A binder for this site on the bacterial DUF2256 and DUF3253 domain-containing protein faces a mixed surface. The site is mostly helical, with small alanines and hydrophobic leucines lying among long, charged arginine, lysine and glutamate side chains. The problem is to cover the nonpolar parts while leaving the charged groups either a partner or access to water.

Target sequence: MTPEPKTCRSCGREITWRKKWERNWDEVAYCSAACRSHKISATDRKLEEAIRSLLAARAATSTICPSDAARAVSPDDWRELMEPARRAARRMVDAGEVDITQGGSVVDPSRAKGPIRIRRRP

Starting nanobody (VHH) sequence: EVQLLESGGGLVQPGGSLRLSCAASGFTSDFSFDSWVRQAPGKGPEWVSGIISESGYKVYADSVKGRFTISRDNSKNTLYLQMNSLRAEDTAVYYCARYDFSSGDTGNYFNYRGQGTLVTVSS

Predicted complex (target, then binder):
Amino acid sequence: MTPEPKTCRSCGREITWRKKWERNWDEVAYCSAACRSHKISATDRKLEEAIRSLLAARAATSTICPSDAARAVSPDDWRELMEPARRAARRMVDAGEVDITQGGSVVDPSRAKGPIRIRRRP
Amino acid sequence: EVQLLESGGGLVQPGGSLRLSCAASGFTSDFSFDSWVRQAPGKGPEWVSGIISESGYKVYADSVKGRFTISRDNSKNTLYLQMNSLRAEDTAVYYCARYDFSSGDTGNYFNYRGQGTLVTVSS
């Protein structure tokens, strides 16, 4: 049996077991060297707080898109915050705080393609 | 001590306007989501509008878009809601509220609110 997948602490995507981790799987926390070197910044924390705040004001079934969080943090540079906001949302799925949806249905954050919505997990 | 005090409510005819104010004191955070929430008689609370204090980013519920304008005067630590084209369905007690996730505790989404100010829209 292979170990259950786990979540990258930086990008929030799934890490699937590989033979190269046979002896140290319990210590694996990142999907790549790039993610291992990527520090969670103050801006990444603000994006998480923006997602929490914007969702907390709404009914549990309401959604926001990553651009709402990006604009809330930096209205002039929000396009550059789109991928950081998507990464923040995926980390929050892993923490049990939100779901990522497309067309109203919860999707796998690691496999979703195209525009997403973020919803508070009930 | 954290305090929120709403004012500016009253009786107004349909189509009329009111401006609500919320004076805040005792807060120390530079990053907050300040909101107006209303509660009509016999109904649950309904979020109306919010503003991010640092960036000035504003959001509105669909039911009030184009009629209500949220704003904040950071120098006075005061939140405003300009309500235009009022309808009978806008009748409610209006509260200002702050959502604060700084502790990491879940479940404190409405940690701070004032006593409310009543808005009645009636002929």

All structures and binding effects here come from computation rather than experiment. Residues are numbered sequentially along each chain, not by an antibody scheme.

In the starting binder, F31 of CDR1 meets target E49, and F33 covers target S53, L54 and A57. CDR2 reaches target K46, L54, R71, A72 and P75, while CDR3 lies against target R52, S53, A56 and R120. Each trial makes one mutation in the current lead, the best binder so far, and only improvements are carried forward.

## Trial 1: D105Y

D105Y in CDR3 makes the binder more likely to bind, by the model, and becomes part of the current lead. Neither the aspartate nor the tyrosine keeps a steady hold on the target, so direct contacts do not explain the gain.

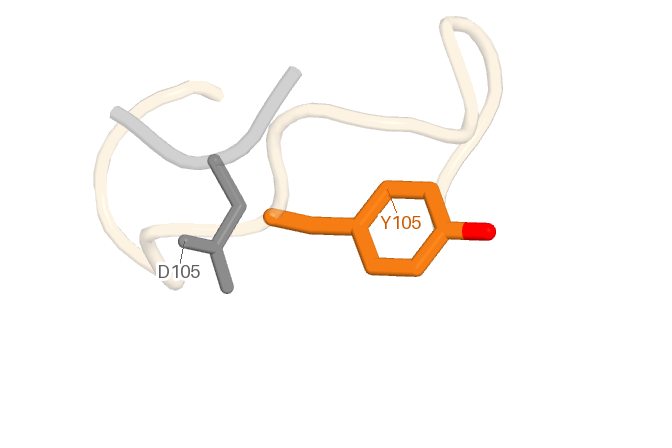
D105Y, with the old side chain gray and the new one orange; target residues, blue in close-ups, are too distant to be drawn here. Only one of the repeated predictions is pictured each time, with dashes for its possible hydrogen bonds; the text follows the consensus of the predictions, so the two can differ.

## Trial 2: Y57A

With Y57A in CDR2, the model finds binding far less likely. The tyrosine rests against target R71 and A72, whereas the alanine variant cannot be placed on the target with confidence. A methyl group probably cannot replace the broad surface of the ring. Binder Y57 stays.

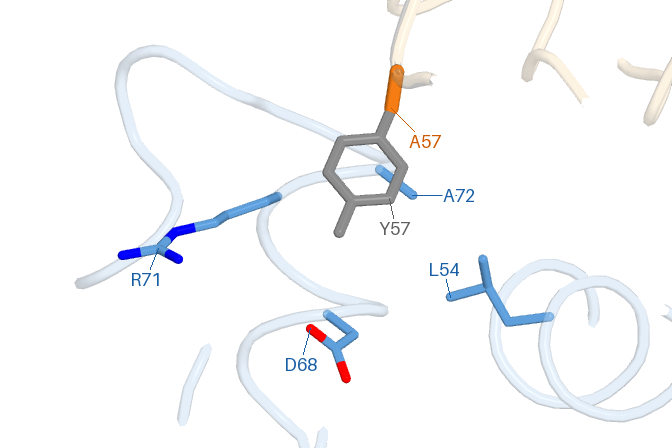
Y57A, shown with target L54, D68, R71 and A72.

## Trial 3: I52L

The CDR2 mutation I52L leaves the design far less likely to bind, by the model. Isoleucine touches target A72, but with leucine no reliable complex is predicted. The two are equal in size and similarly hydrophobic, which suggests that side-chain shape matters here.

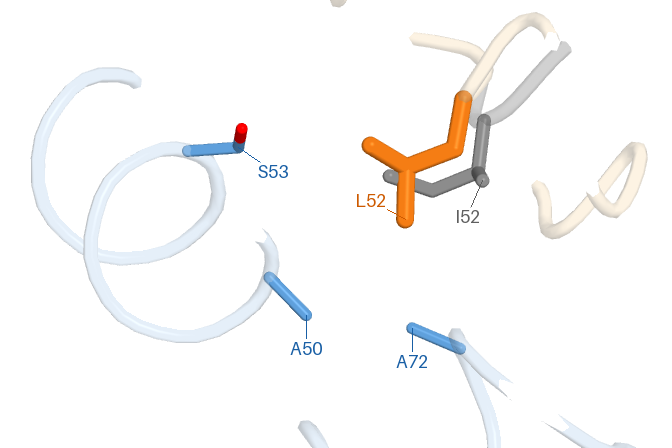
I52L beside target A50, S53 and A72.

## Trial 4: N108Y

N108Y in CDR3 leaves the modelled likelihood of binding about the same, and the current lead is unchanged. The asparagine has no lasting target contact. Tyrosine reaches target R52, L55, A56 and R120 and hydrogen-bonds to the backbone of target E97. However, binder Y109 loses its contact with target A56, which may offset the gain.

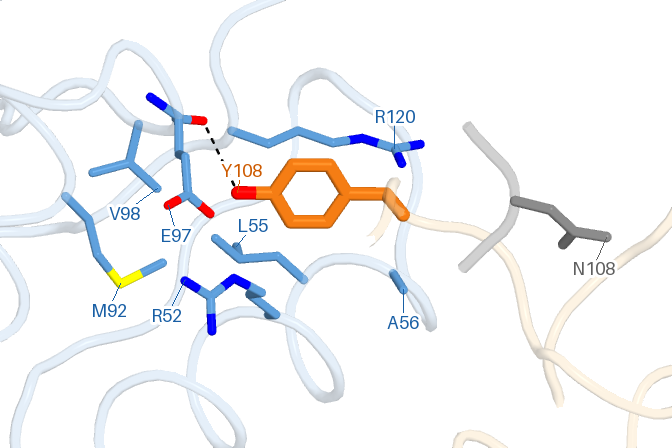
N108Y with the old binder laid onto the new pose, near target R52, L55, A56, E97 and R120.

## Trial 5: Y109L

By the model, Y109L is about as likely to bind as the current lead. This CDR3 tyrosine lies against target A56 and R120, and leucine keeps neither contact. Those interactions therefore seem to contribute little.

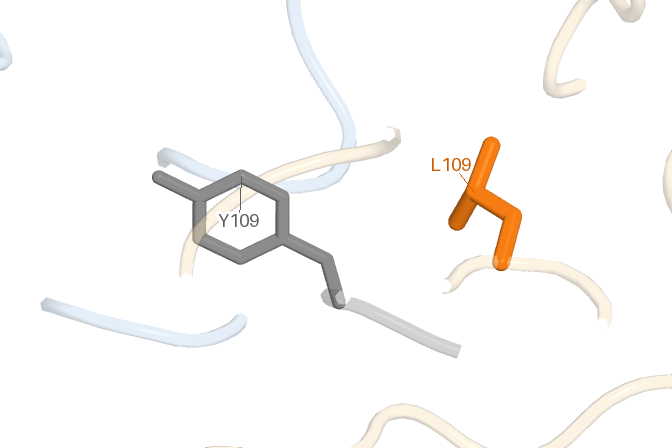
Y109L with the old binder laid onto the new pose and no target residue near enough to draw.

## Trial 6: Y99W

Y99W in CDR3 makes binding neither more nor less likely in the model. In the current lead the tyrosine contacts target R52 and S53, while tryptophan meets target A56 instead. The larger ring appears to trade one patch of helix for another of similar value.

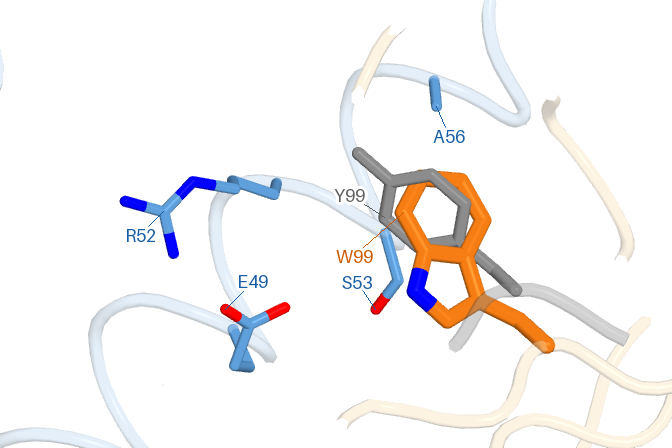
Y99W alongside target E49, R52, S53 and A56.

## Trial 7: I52D

The model rates I52D far less likely to bind. Where the isoleucine sits against target A72, the aspartate variant yields no dependable binding arrangement. A plausible reason is that a carboxylate is costly to strip of water, and an alanine methyl group offers nothing in return.

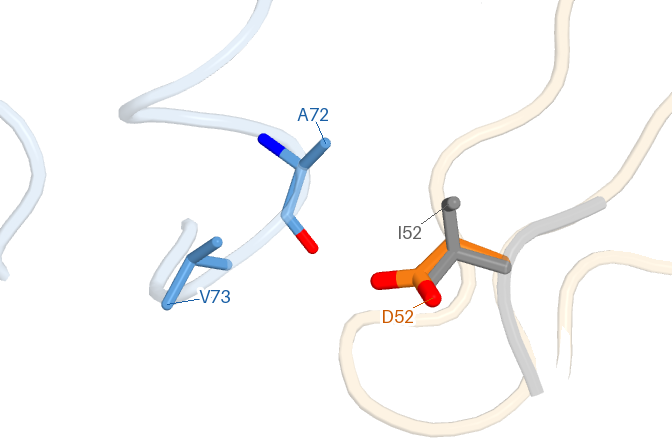
The I52D variant laid onto the earlier design's pose, with target A72 and V73.

## Trial 8: I52F

I52F is far more likely to bind, by the model, and becomes the current lead. Phenylalanine keeps the contact with target A72 and adds target A50, S53 and L54, bridging two helical stretches. Given the leucine and aspartate results, this largely nonpolar patch seems to reward the reach and flat shape of a ring, beyond hydrophobicity alone.

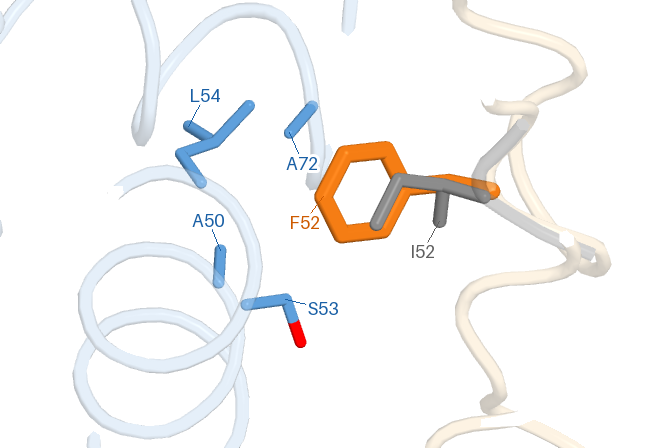
I52F among target A50, S53, L54 and A72.

## Trial 9: F31P

The predicted chance of binding holds level with F31P in CDR1. Phenylalanine leans on target K46 and E49, while proline has no stable contact. Elsewhere, binder Y99 gains a hydrogen bond to target E49 and binder F101 loses target S53. Either these changes balance, or the ring adds little to begin with.

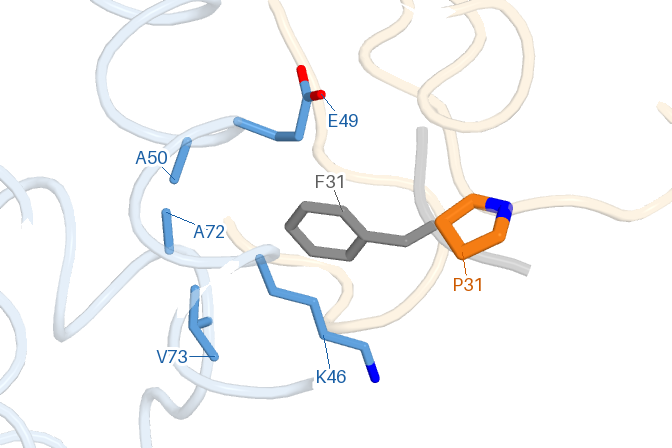
F31P with target K46, E49, A50, A72 and V73.

## Trial 10: Y105Q

Y105Q makes no real difference to how likely the model considers binding. In the current lead the tyrosine now touches target R52, and glutamine gives that up. Since the ring is dispensable, the benefit in trial 1 may have come from removing the aspartate. Binder Y105 is retained.

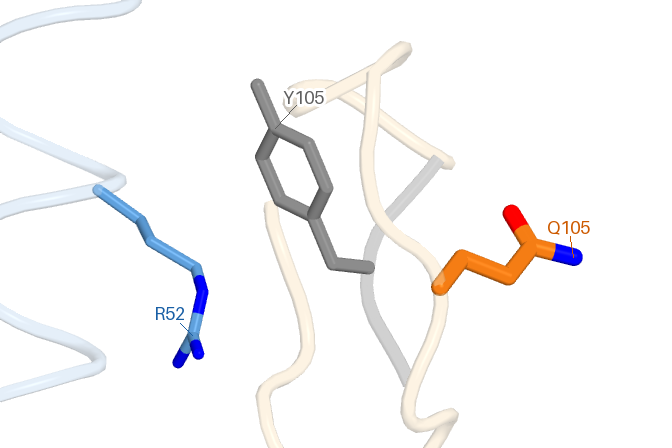
Y105Q next to target R52.

## Trial 11: S55F

Binding is less likely with S55F in CDR2, according to the model. Serine hydrogen-bonds to the backbone of target A72 and touches target P75. Phenylalanine contacts target V73 and P75, and binder Y109 picks up target A57. The ring has no hydroxyl, though, and the added packing apparently fails to repay the lost hydrogen bond.

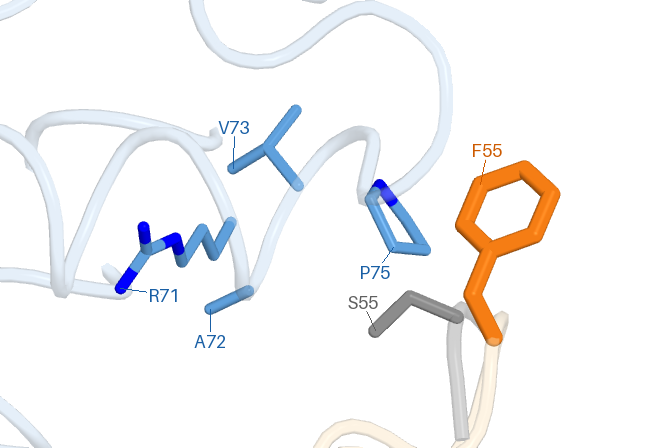
S55F near target R71, A72, V73 and P75.

## Trial 12: F101Y

The CDR3 mutation F101Y leaves the design about equally likely to bind, by the model. Phenylalanine covers target E49 and S53, and tyrosine keeps only E49, while binder F110 gains contact with target A57. The added hydroxyl finds no hydrogen-bond partner on the target, and the small shifts seem to cancel.

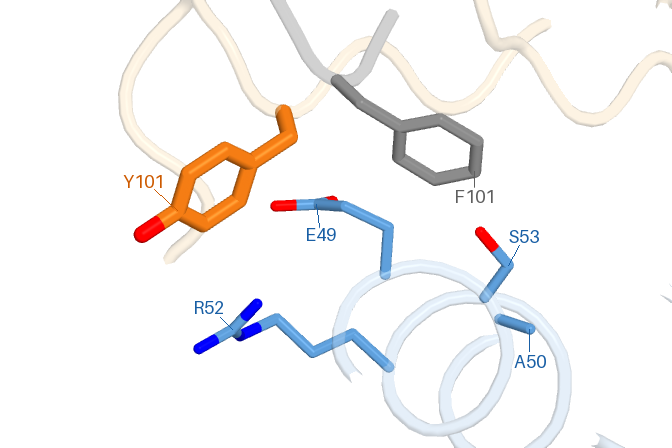
F101Y with target E49, A50, R52 and S53.

## Trial 13: N108Y

Made in a current lead that now carries I52F, N108Y is more likely to bind, by the model, and is carried forward. Asparagine again has no steady contact. Tyrosine lies against target R52, L55, E97 and R120, hydrogen-bonds to E97, and uses its own backbone to hydrogen-bond to R120. A ring with a polar tip suits this mix of leucine and long charged side chains.

The binder also shifts on the target: its T106 gains target R52, its F110 gains target A57, and its F52 loses target S53. The same mutation is neutral in trial 4, so its value appears to depend on I52F, perhaps through how the binder is seated.

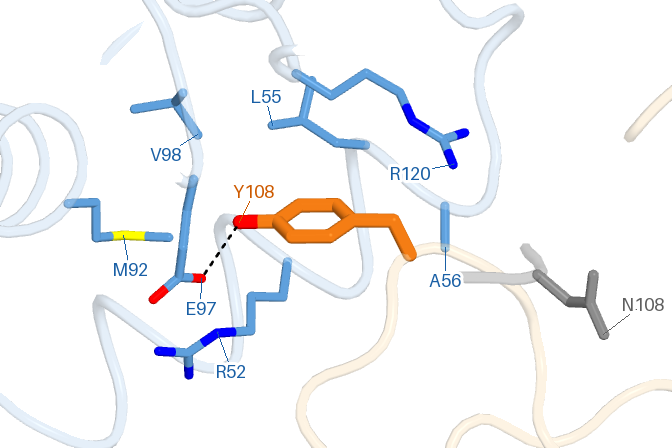
N108Y with the old binder laid onto the new pose, showing target R52, L55, A56, E97 and R120.

## Trial 14: Y57D

Y57D makes binding far less likely in the model. The tyrosine still lies on target R71 and A72, and the aspartate variant has no trustworthy predicted placement. Aspartate could in principle pair with arginine, but its failure alongside alanine suggests that the ring's packing surface is what counts.

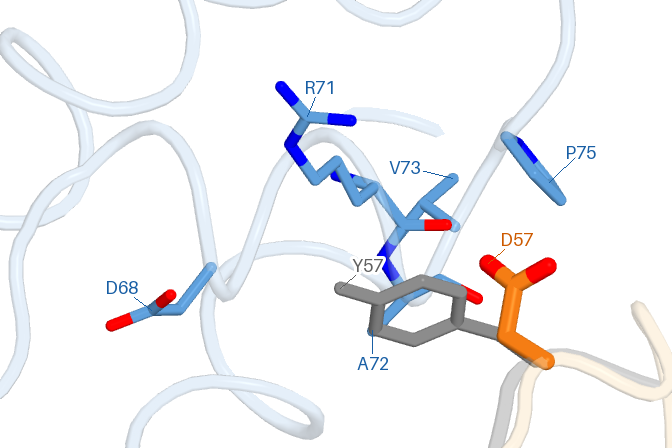
The Y57D variant laid onto the earlier design's pose, with target D68, R71, A72, V73 and P75.

## Trial 15: E54F

With E54F in CDR2, the model sees binding as roughly as likely as before. Glutamate forms a salt bridge with target K46, whereas phenylalanine rests against that lysine and target V73. Nonpolar contact seems able to stand in for the charge pair. The current lead keeps its glutamate.

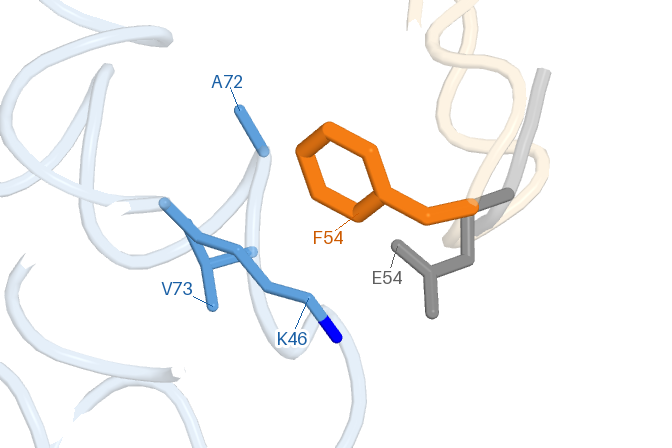
E54F beside target K46, A72 and V73.

## Trial 16: Y108T

The Y108T variant is less likely to bind, by the model. Threonine only grazes target A56, R58 and R120, giving up the tyrosine's packing and its hydrogen bonds to target E97 and R120. Binder Y99 also loses target R52 and S53, and binder T106 loses target R52, although binder F52 regains target S53. Threonine has a hydroxyl but is probably too short to span this patch.

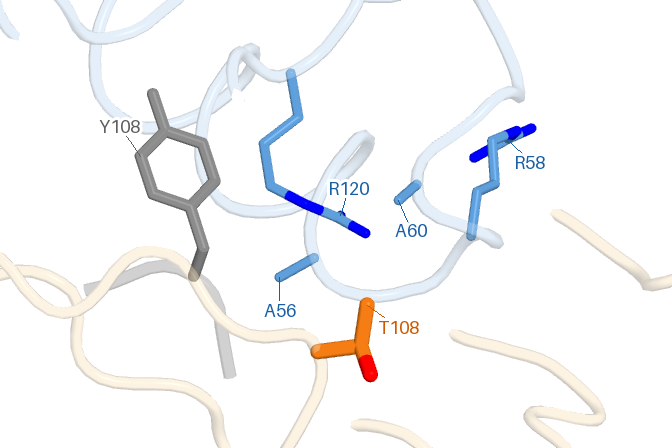
Y108T with the old binder laid onto the new pose, near target A56, R58, A60 and R120.

## Trial 17: K58T

K58T in CDR2 has essentially no effect on the computed likelihood of binding. Neither lysine nor threonine engages the target consistently, which fits a side chain lying outside the interface.

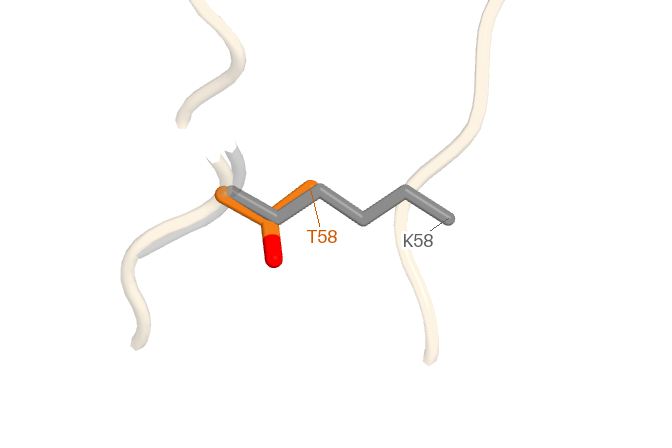
K58T, with no target residue close enough to be drawn.

## Trial 18: S55L

By the model, S55L is far less likely to bind. Leucine keeps the contact with target P75 but loses serine's hydrogen bond to the backbone of target A72. Phenylalanine loses the same bond in trial 11, pointing to a shared cause, and its extra contact with target V73 may explain why it suffers less.

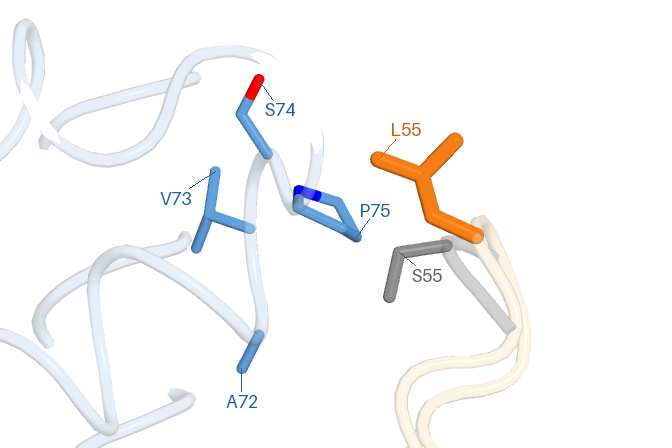
S55L with target A72, V73, S74 and P75.

## The best design and what the target favors

The best design is I52F+D105Y+N108Y. By the model it is far more likely to bind than the start, and its interface is predicted with confidence.

Final sequence: EVQLLESGGGLVQPGGSLRLSCAASGFTSDFSFDSWVRQAPGKGPEWVSGIFSESGYKVYADSVKGRFTISRDNSKNTLYLQMNSLRAEDTAVYYCARYDFSSGYTGYYFNYRGQGTLVTVSS

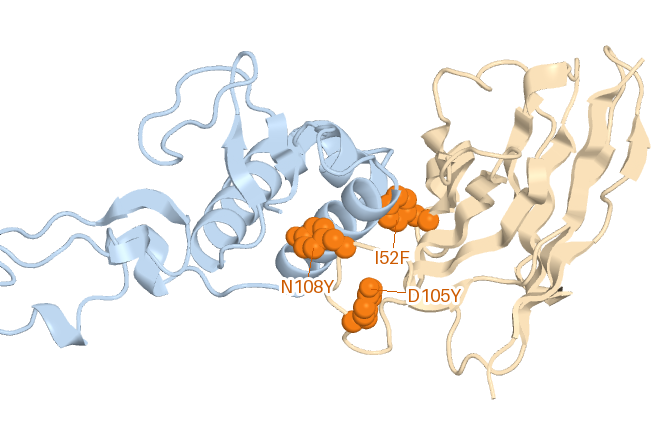
The whole final complex, with the target pale blue, the binder pale orange and the side chains of I52F+D105Y+N108Y as orange spheres.

The predictions favor an interface carried by binder positions 52, 55 and 57 in CDR2 and 108 in CDR3. Position 52 does best with phenylalanine spanning target A50, L54 and A72, and position 57 with tyrosine against target R71 and A72. Position 55 prefers serine, small and able to hydrogen-bond to the backbone of target A72. With binder F52 present, position 108 favors tyrosine, which combines packing on target R52 and L55 with hydrogen bonds to target E97 and R120.

Binder position 105 does better with tyrosine than aspartate, and glutamine serves about as well. Binder positions 31, 54, 58, 99, 101 and 109 each tolerate the one substitution tried, without benefit. The predictions argue against leucine or aspartate at binder position 52, alanine or aspartate at 57, bulky hydrophobic side chains at 55, and short ones such as threonine at 108.